The binder covers a patch of the UspA domain-containing protein from Wenyingzhuangia where helices meet loops, a surface that mixes hydrophobic, polar and charged side chains. The binder is a 120-residue nanobody with three variable loops, CDR1 to CDR3, on a supporting framework.

Target sequence: MNKILVPTDFSIESLSLLIGALENENNSVDIVLVYGMSLPTSITELLFFSKQKCLEELQNIEFLNALSDVKEVYKDKINSITSDFFHGFNKNAFQNYLQGHGINKAYIPDDGKSILSNKRKGFDLISFIKKSDTDICEIRYPNGENLKLVGFNMLIAN

Starting nanobody: QVQLQESGGGLVQAGGSLRLSCAASGSIFRDNVMGWYRQAPGKQRELLASIISDGRTYYADSVKDRFTISRDNAKNTVYLQINSLKPEDTAVYYCNSEPGYDSDSDDEYWGQGTQVTVSS

Structure prediction before any mutation:
Amino acid sequence: MNKILVPTDFSIESLSLLIGALENENNSVDIVLVYGMSLPTSITELLFFSKQKCLEELQNIEFLNALSDVKEVYKDKINSITSDFFHGFNKNAFQNYLQGHGINKAYIPDDGKSILSNKRKGFDLISFIKKSDTDICEIRYPNGENLKLVGFNMLIAN
Amino acid sequence: QVQLQESGGGLVQAGGSLRLSCAASGSIFRDNVMGWYRQAPGKQRELLASIISDGRTYYADSVKDRFTISRDNAKNTVYLQINSLKPEDTAVYYCNSEPGYDSDSDDEYWGQGTQVTVSS
């Protein structure tokens, strides 16, 4: 079973990359949606940090509904979808993350544009993915004008 | 010439603590990601923790609750506090300095390592 990384900022627009990845995959896959985010700087805040609470706060109801729609449309290609974040600073941290999670392929937009919306404070994983040793699939990432052309009306409401 | 020097390793009982230190030359300390790795015999070297100049940190999940990385910019020194030690933490611990993901440099530096041995 292939395990693929799809970078996200947990916006509805970022699901366009997930949809593109699912269209490109021929078989059922495990998917990790990964957001780049720095941890708190103080030791006290770090000790109280909860990954699960952080992920729940980042995934609002509009995103979850859109993701549910994607899961129904592509149910035959999805073995699992999980959400996670990456908080390292360098190539070695990202390689360690990929190996530790058994990720063997990553998707990025073919035009190199950031997946981060203006409303998110995270960092872009594209540079990390490009510098990594994993297999990279570059796919067309529809902008707002192209969403209607690919028939994903559920993604244009944002 | 030595650019990174670890110290503070040794033999410790399970449940104990150690503080490892890594002294760096100033030129490689300031702009790089400073990190701690370990390697047990027959195993791959693994990243444990990293810290950048503004104090932001990274921790591997396996050590997040027990290890704390910190830095002293005046002394060009990075520390790893390791608590609640277990026998499986026995390894050579290495200090590392490497470029961040947005750096133009490829220069990476490693210390010689310091042995940590945890007895049951």

Structures and changes in binding are all computed here, and none is measured. Residues are numbered sequentially along each chain, with no antibody scheme. Each round makes swaps in the current lead, the best design so far. At first that is the starting nanobody, which the modelling cannot place reliably on the target.

## Round 1

What happens with T57W and Y59Q in the nanobody's CDR2?

Prediction: The variant is expected to be a weaker binder. One position gains a large aromatic ring and the other loses one. Neither design has a dependable pose, so contacts cannot explain the decline. The current lead stays.

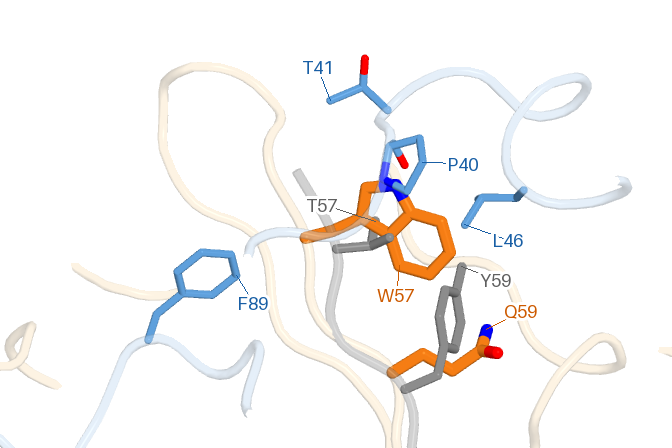
T57W and Y59Q with target P40, T41, L46 and F89; old side chains are gray, new ones orange and target residues blue. The close-ups each come from a single predicted structure, whose polar contacts are dashed; only those that persist from model to model count as bonds in the text.

## Round 2

How does the nanobody fare with Y58K in CDR2 and G100S in CDR3?

Prediction: Again, a weaker binder is expected. Lysine replaces a ring with a flexible positive chain, and serine restricts the backbone more than glycine. With the placement still uncertain, neither can be singled out, and both are dropped.

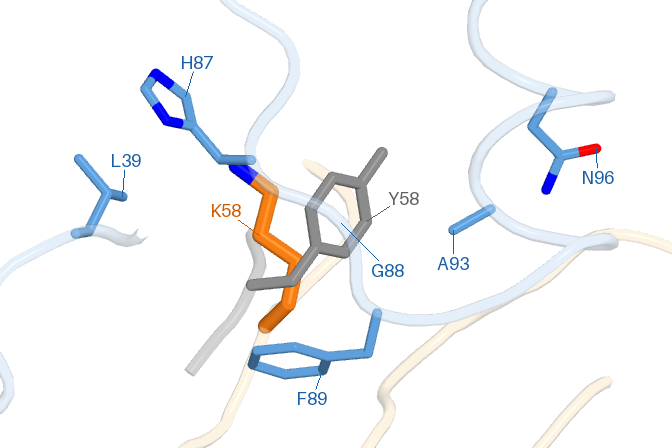
Y58K with target L39, H87, G88, F89, A93 and N96.

## Round 3

What does Y101I in CDR3 do on its own?

Prediction: This design is expected to be a stronger binder, and it becomes the current lead. A reliable pose now emerges. The nanobody's I101 rests against target N90, K91, S127, F128 and K131. Its backbone hydrogen-bonds to the backbone of target F89 and to target K131.

Isoleucine is compact, branched and hydrophobic. It plausibly fits among these side chains better than the longer tyrosine, letting the loop come close enough for backbone bonding.

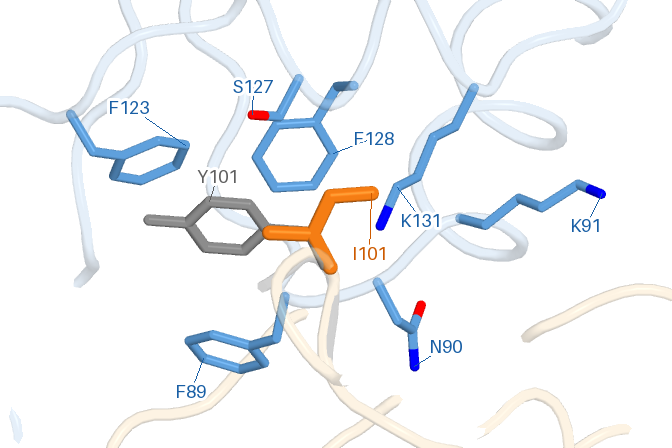
Y101I with target F89, N90, K91, S127, F128 and K131.

## Round 4

What follows from V33Y in CDR1 together with I52L in CDR2?

Prediction: A much weaker binder is expected. In the current lead, V33 lies against target F89 and N90, and I52 also meets F89. The variant has no trustworthy pose. Tyrosine may crowd this spot, or leucine's different branching may fit poorly, but the pair cannot tell us which. Neither is kept.

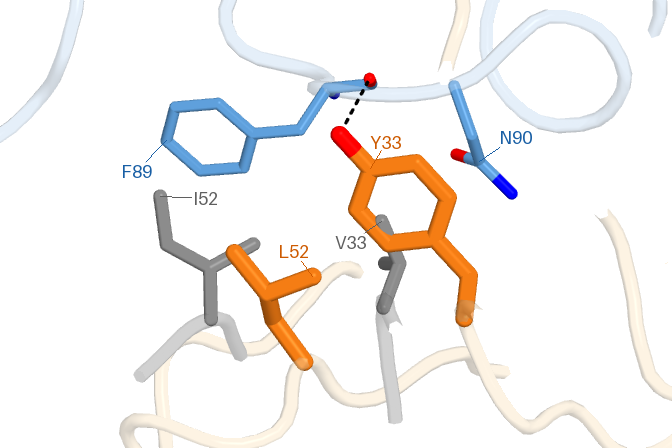
V33Y and I52L with target F89 and N90.

## Round 5

Where do G55I and T57A, both in CDR2, take the design?

Prediction: It is expected to be a weaker binder, so the current lead stands. Nanobody position 55 only grazes target T41, before and after. T57 brushes target L39, H87 and F89, while alanine reaches just L39 and F89. Such faint contacts explain little, though replacing a flexible glycine could strain the loop.

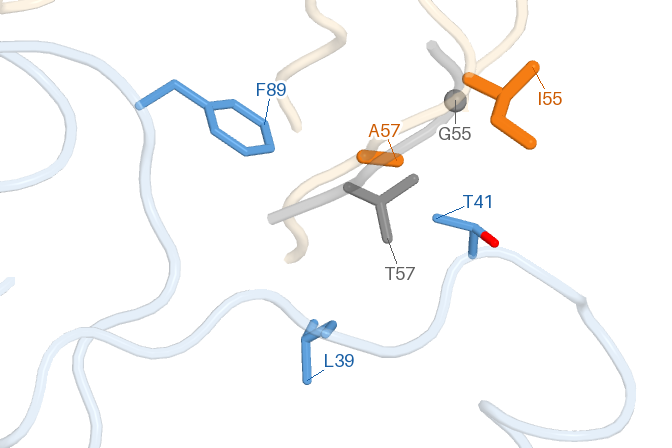
G55I and T57A with target L39, T41 and F89.

## Round 6

What is the effect of R30S in CDR1?

Prediction: The variant is expected to be about as strong a binder as the current lead. Neither arginine nor serine keeps steady contact with the target, which probably explains why losing a long, charged side chain matters so little. R30 stays.

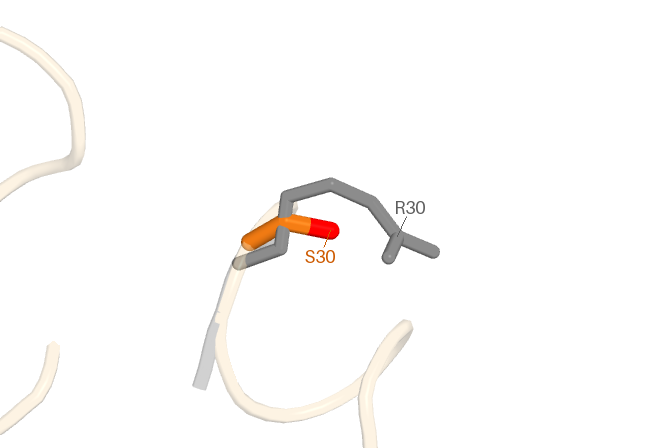
R30S, with no target residue near enough to be drawn.

## Round 7

Suppose E98D shortens an acidic side chain in CDR3 by one carbon. What then?

Prediction: The result is expected to be a stronger binder, and it takes over as the current lead. E98 sits against target N90 and N92, hydrogen-bonding to N92's side chain and backbone. D98 instead contacts and hydrogen-bonds to N90. Elsewhere, nanobody L47 picks up target N92, while nanobody V33 leaves target N90 and I101 loses its backbone bond with target F89.

Asparagine amides donate hydrogen bonds that carboxylates accept well. The shorter acid may suit the spacing here, although the mixed gains and losses give no complete explanation.

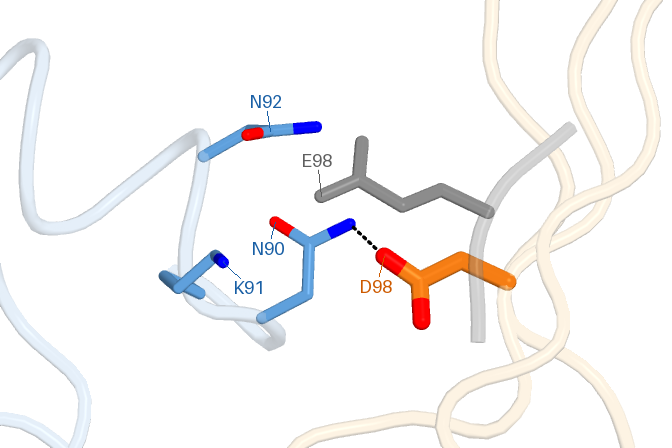
E98D with target N90, K91 and N92.

## Round 8

How do I52A in CDR2 and G100D in CDR3 work out together?

Prediction: Expect a stronger binder, with both swaps carried forward. Alanine still meets target F89, as isoleucine does, and nanobody position 100 only skims F89 either way. The larger change is a shift in pose. Nanobody V33 regains target N90, and the backbones of framework residues R45 and L47 hydrogen-bond to target N96. Nanobody Y37 and L47 give up their contacts with target N92.

A smaller residue at 52 may let the nanobody settle differently, but aspartate could also reshape CDR3, so the credit belongs to the pair.

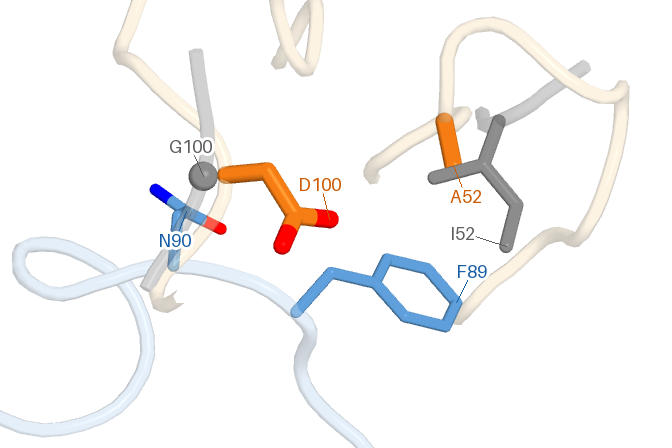
I52A and G100D with target F89 and N90.

## Round 9

What comes of Y59R beside CDR2's tip and D98N in CDR3?

Prediction: This variant is expected to be a far weaker binder and is set aside. Y59 rests on target L46, which arginine hardly reaches. In the current lead's shifted pose, D98 hydrogen-bonds to target N90 and to both the side chain and backbone of N92. Asparagine stays against both residues but bonds only to N90. Nanobody R45 also loses its bond to target N96.

A hydrophobic contact and a charged hydrogen-bond acceptor are disturbed at once, and either could account for the drop.

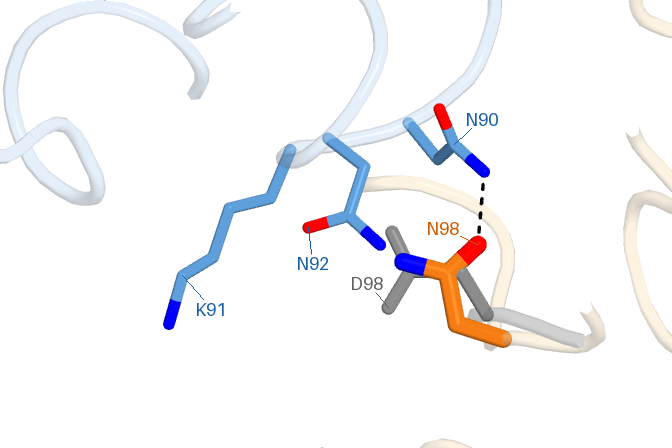
D98N with target N90, K91 and N92.

## Round 10

And if CDR3 takes D98R and I101L?

Prediction: A far weaker binder is expected here too, and the current lead is unchanged. No reliable pose remains to support D98's bonds to target N90 and N92, or I101's packing around target F128. Arginine puts a long positive donor where a short negative acceptor sits, near target K91. That seems the harsher change, but leucine's different shape may contribute.

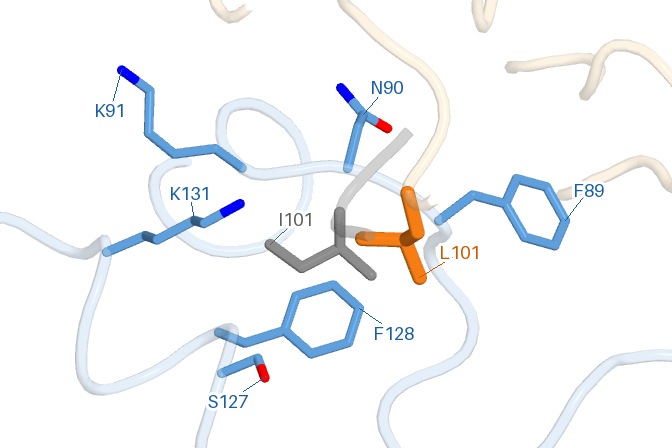
I101L, laid onto the earlier design's pose, with target F89, N90, K91, S127, F128 and K131.

## Round 11

What about N96T, at the base of the nanobody's CDR3?

Prediction: The design is expected to be a much weaker binder, and the swap is discarded. The nanobody's N96 makes only glancing contact with target N92, and threonine makes no lasting contact. Although I101 gains packing on target K131, nanobody R45 and L47 lose their bonds to the target's own N96, and D98 loses its bond to target N92's backbone. The asparagine probably helps position the residues that do the binding.

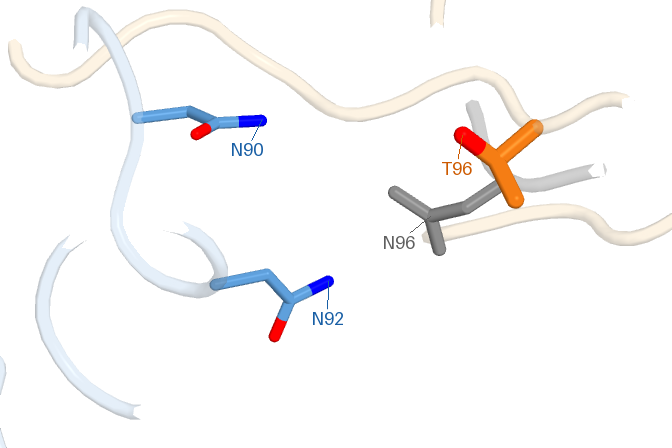
N96T with target N90 and N92.

## Round 12

How does P99L in CDR3 compare with the current lead?

Prediction: It is expected to be a far weaker binder, so proline stays. Both residues just brush target N90. However, neighbouring D98 loses its packing and backbone bond at target N92, and nanobody R45 loses its bond to target N96. A new contact between nanobody Y58 and target G88 does not compensate. Proline's ring restricts the backbone and may hold D98 in place.

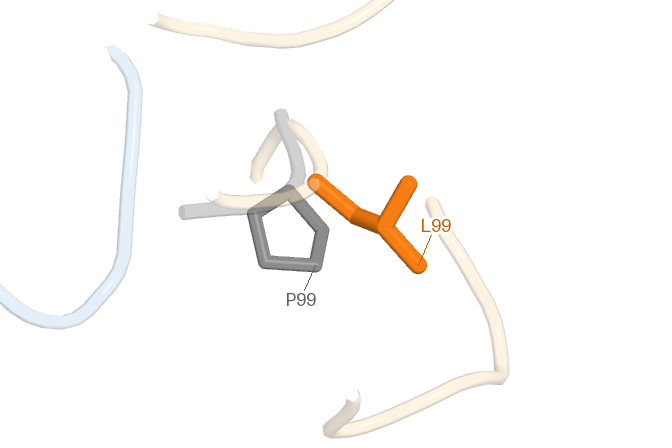
P99L, with no target residue within drawing range.

## Round 13

What do Y58F in CDR2 and E108V in CDR3 bring?

Prediction: Together they are expected to make a weaker binder, and neither is retained. Phenylalanine preserves tyrosine's packing against target H87 and F89. Valine, with no polar group on its side chain, loses E108's hydrogen bond to target N92 and only grazes it. That is the likelier cause, though the missing tyrosine hydroxyl is not tested separately.

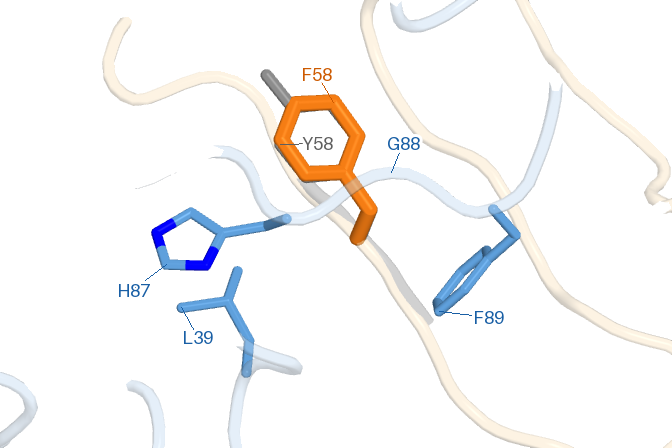
Y58F with target L39, H87, G88 and F89.

## Round 14

What if A52I and I101Y restore two starting residues?

Prediction: A much weaker binder is expected, and the current lead holds. A52's contact with target F89 and I101's packing and backbone bonds give way to an uncertain placement. Earlier leads have a defined pose with I52, whereas no design with Y101 does. This points toward tyrosine without isolating it.

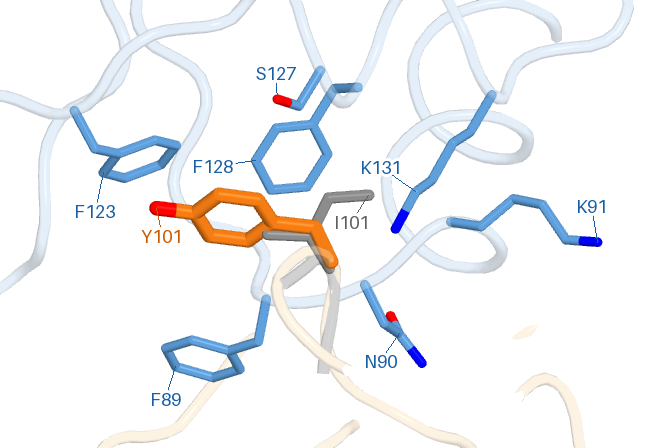
I101Y with target F89, N90, K91, S127, F128 and K131.

## Round 15

What results from T57I in CDR2 with E108D in CDR3?

Prediction: This pair is expected to give a stronger binder and becomes the current lead. T57 lightly touches target L39, T41 and F89, and isoleucine brushes only F89. D108 keeps the hydrogen bond to target N92 and adds a salt bridge, a pairing of opposite charges, with target K91. Nanobody D106 gains a bond from its backbone to K91 and a salt bridge with target K131.

The shorter acid may draw the loop toward both lysines, though T57I could share in the gain.

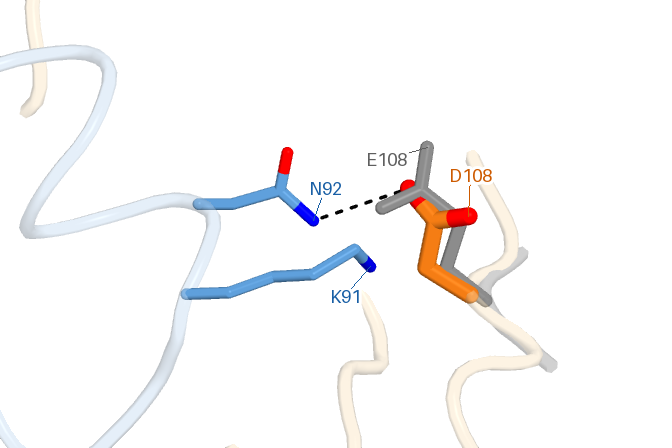
E108D with target K91 and N92.

## Round 16

What happens when D108L is the only swap?

Prediction: The variant is expected to be a far weaker binder, and D108 stays. Leucine loses the salt bridge with target K91 and the hydrogen bond to N92, which it now merely skims. Nanobody D106 loses its links to target K91 and K131, and D98 loses a bond to K91's backbone. The acid at 108 appears to support a whole polar network that a hydrophobic side chain cannot sustain.

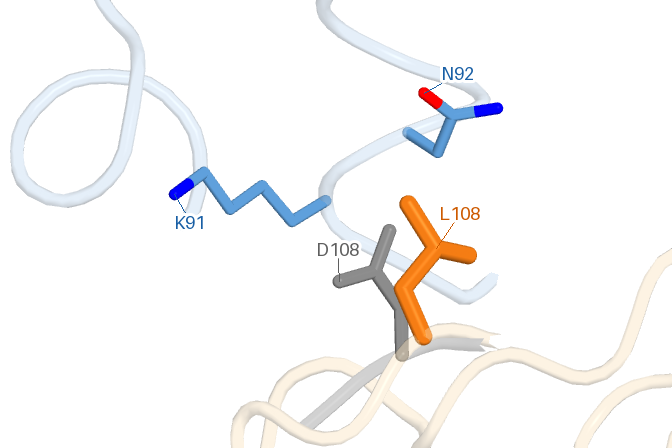
D108L with target K91 and N92.

## What this target wants

The best design comes from round 15 and carries I52A, T57I, E98D, G100D, Y101I and E108D. It has a confidently modelled interface and is expected to be a much stronger binder than the starting nanobody.

Final nanobody: QVQLQESGGGLVQAGGSLRLSCAASGSIFRDNVMGWYRQAPGKQRELLASIASDGRIYYADSVKDRFTISRDNAKNTVYLQINSLKPEDTAVYYCNSDPDIDSDSDDDYWGQGTQVTVSS

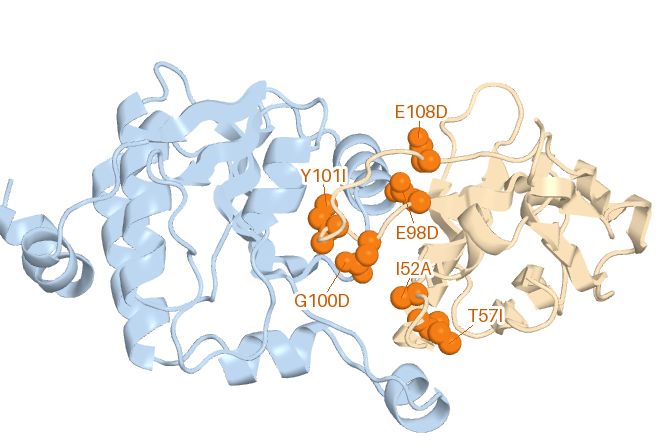
The whole final complex, with the target pale blue, the binder pale orange and side chains that differ from the start as orange spheres.

The predictions favor a CDR3 with isoleucine at 101, packed among target N90, K91, S127, F128 and K131, and short acids at 98 and 108 facing the target's N90, K91 and N92 stretch. Nanobody D106 adds a charge partner for target K131. The nanobody's N96 and P99 are worth keeping, probably for loop shape.

Target F89 is surrounded by nanobody V33, S50, R56 and Y58, and alanine at nearby 52 is favored in combination with D100. Nanobody Y59 covers target L46. The framework contributes too: Y37, R45 and L47 meet target N96, and W110 rests on target N92.

The predictions argue most directly against tyrosine at nanobody position 101, threonine at 96, leucine at 99 and a hydrophobic residue at 108. Paired swaps also counsel caution about removing the negative charge at 98, replacing the ring at 59 or adding bulk at 33.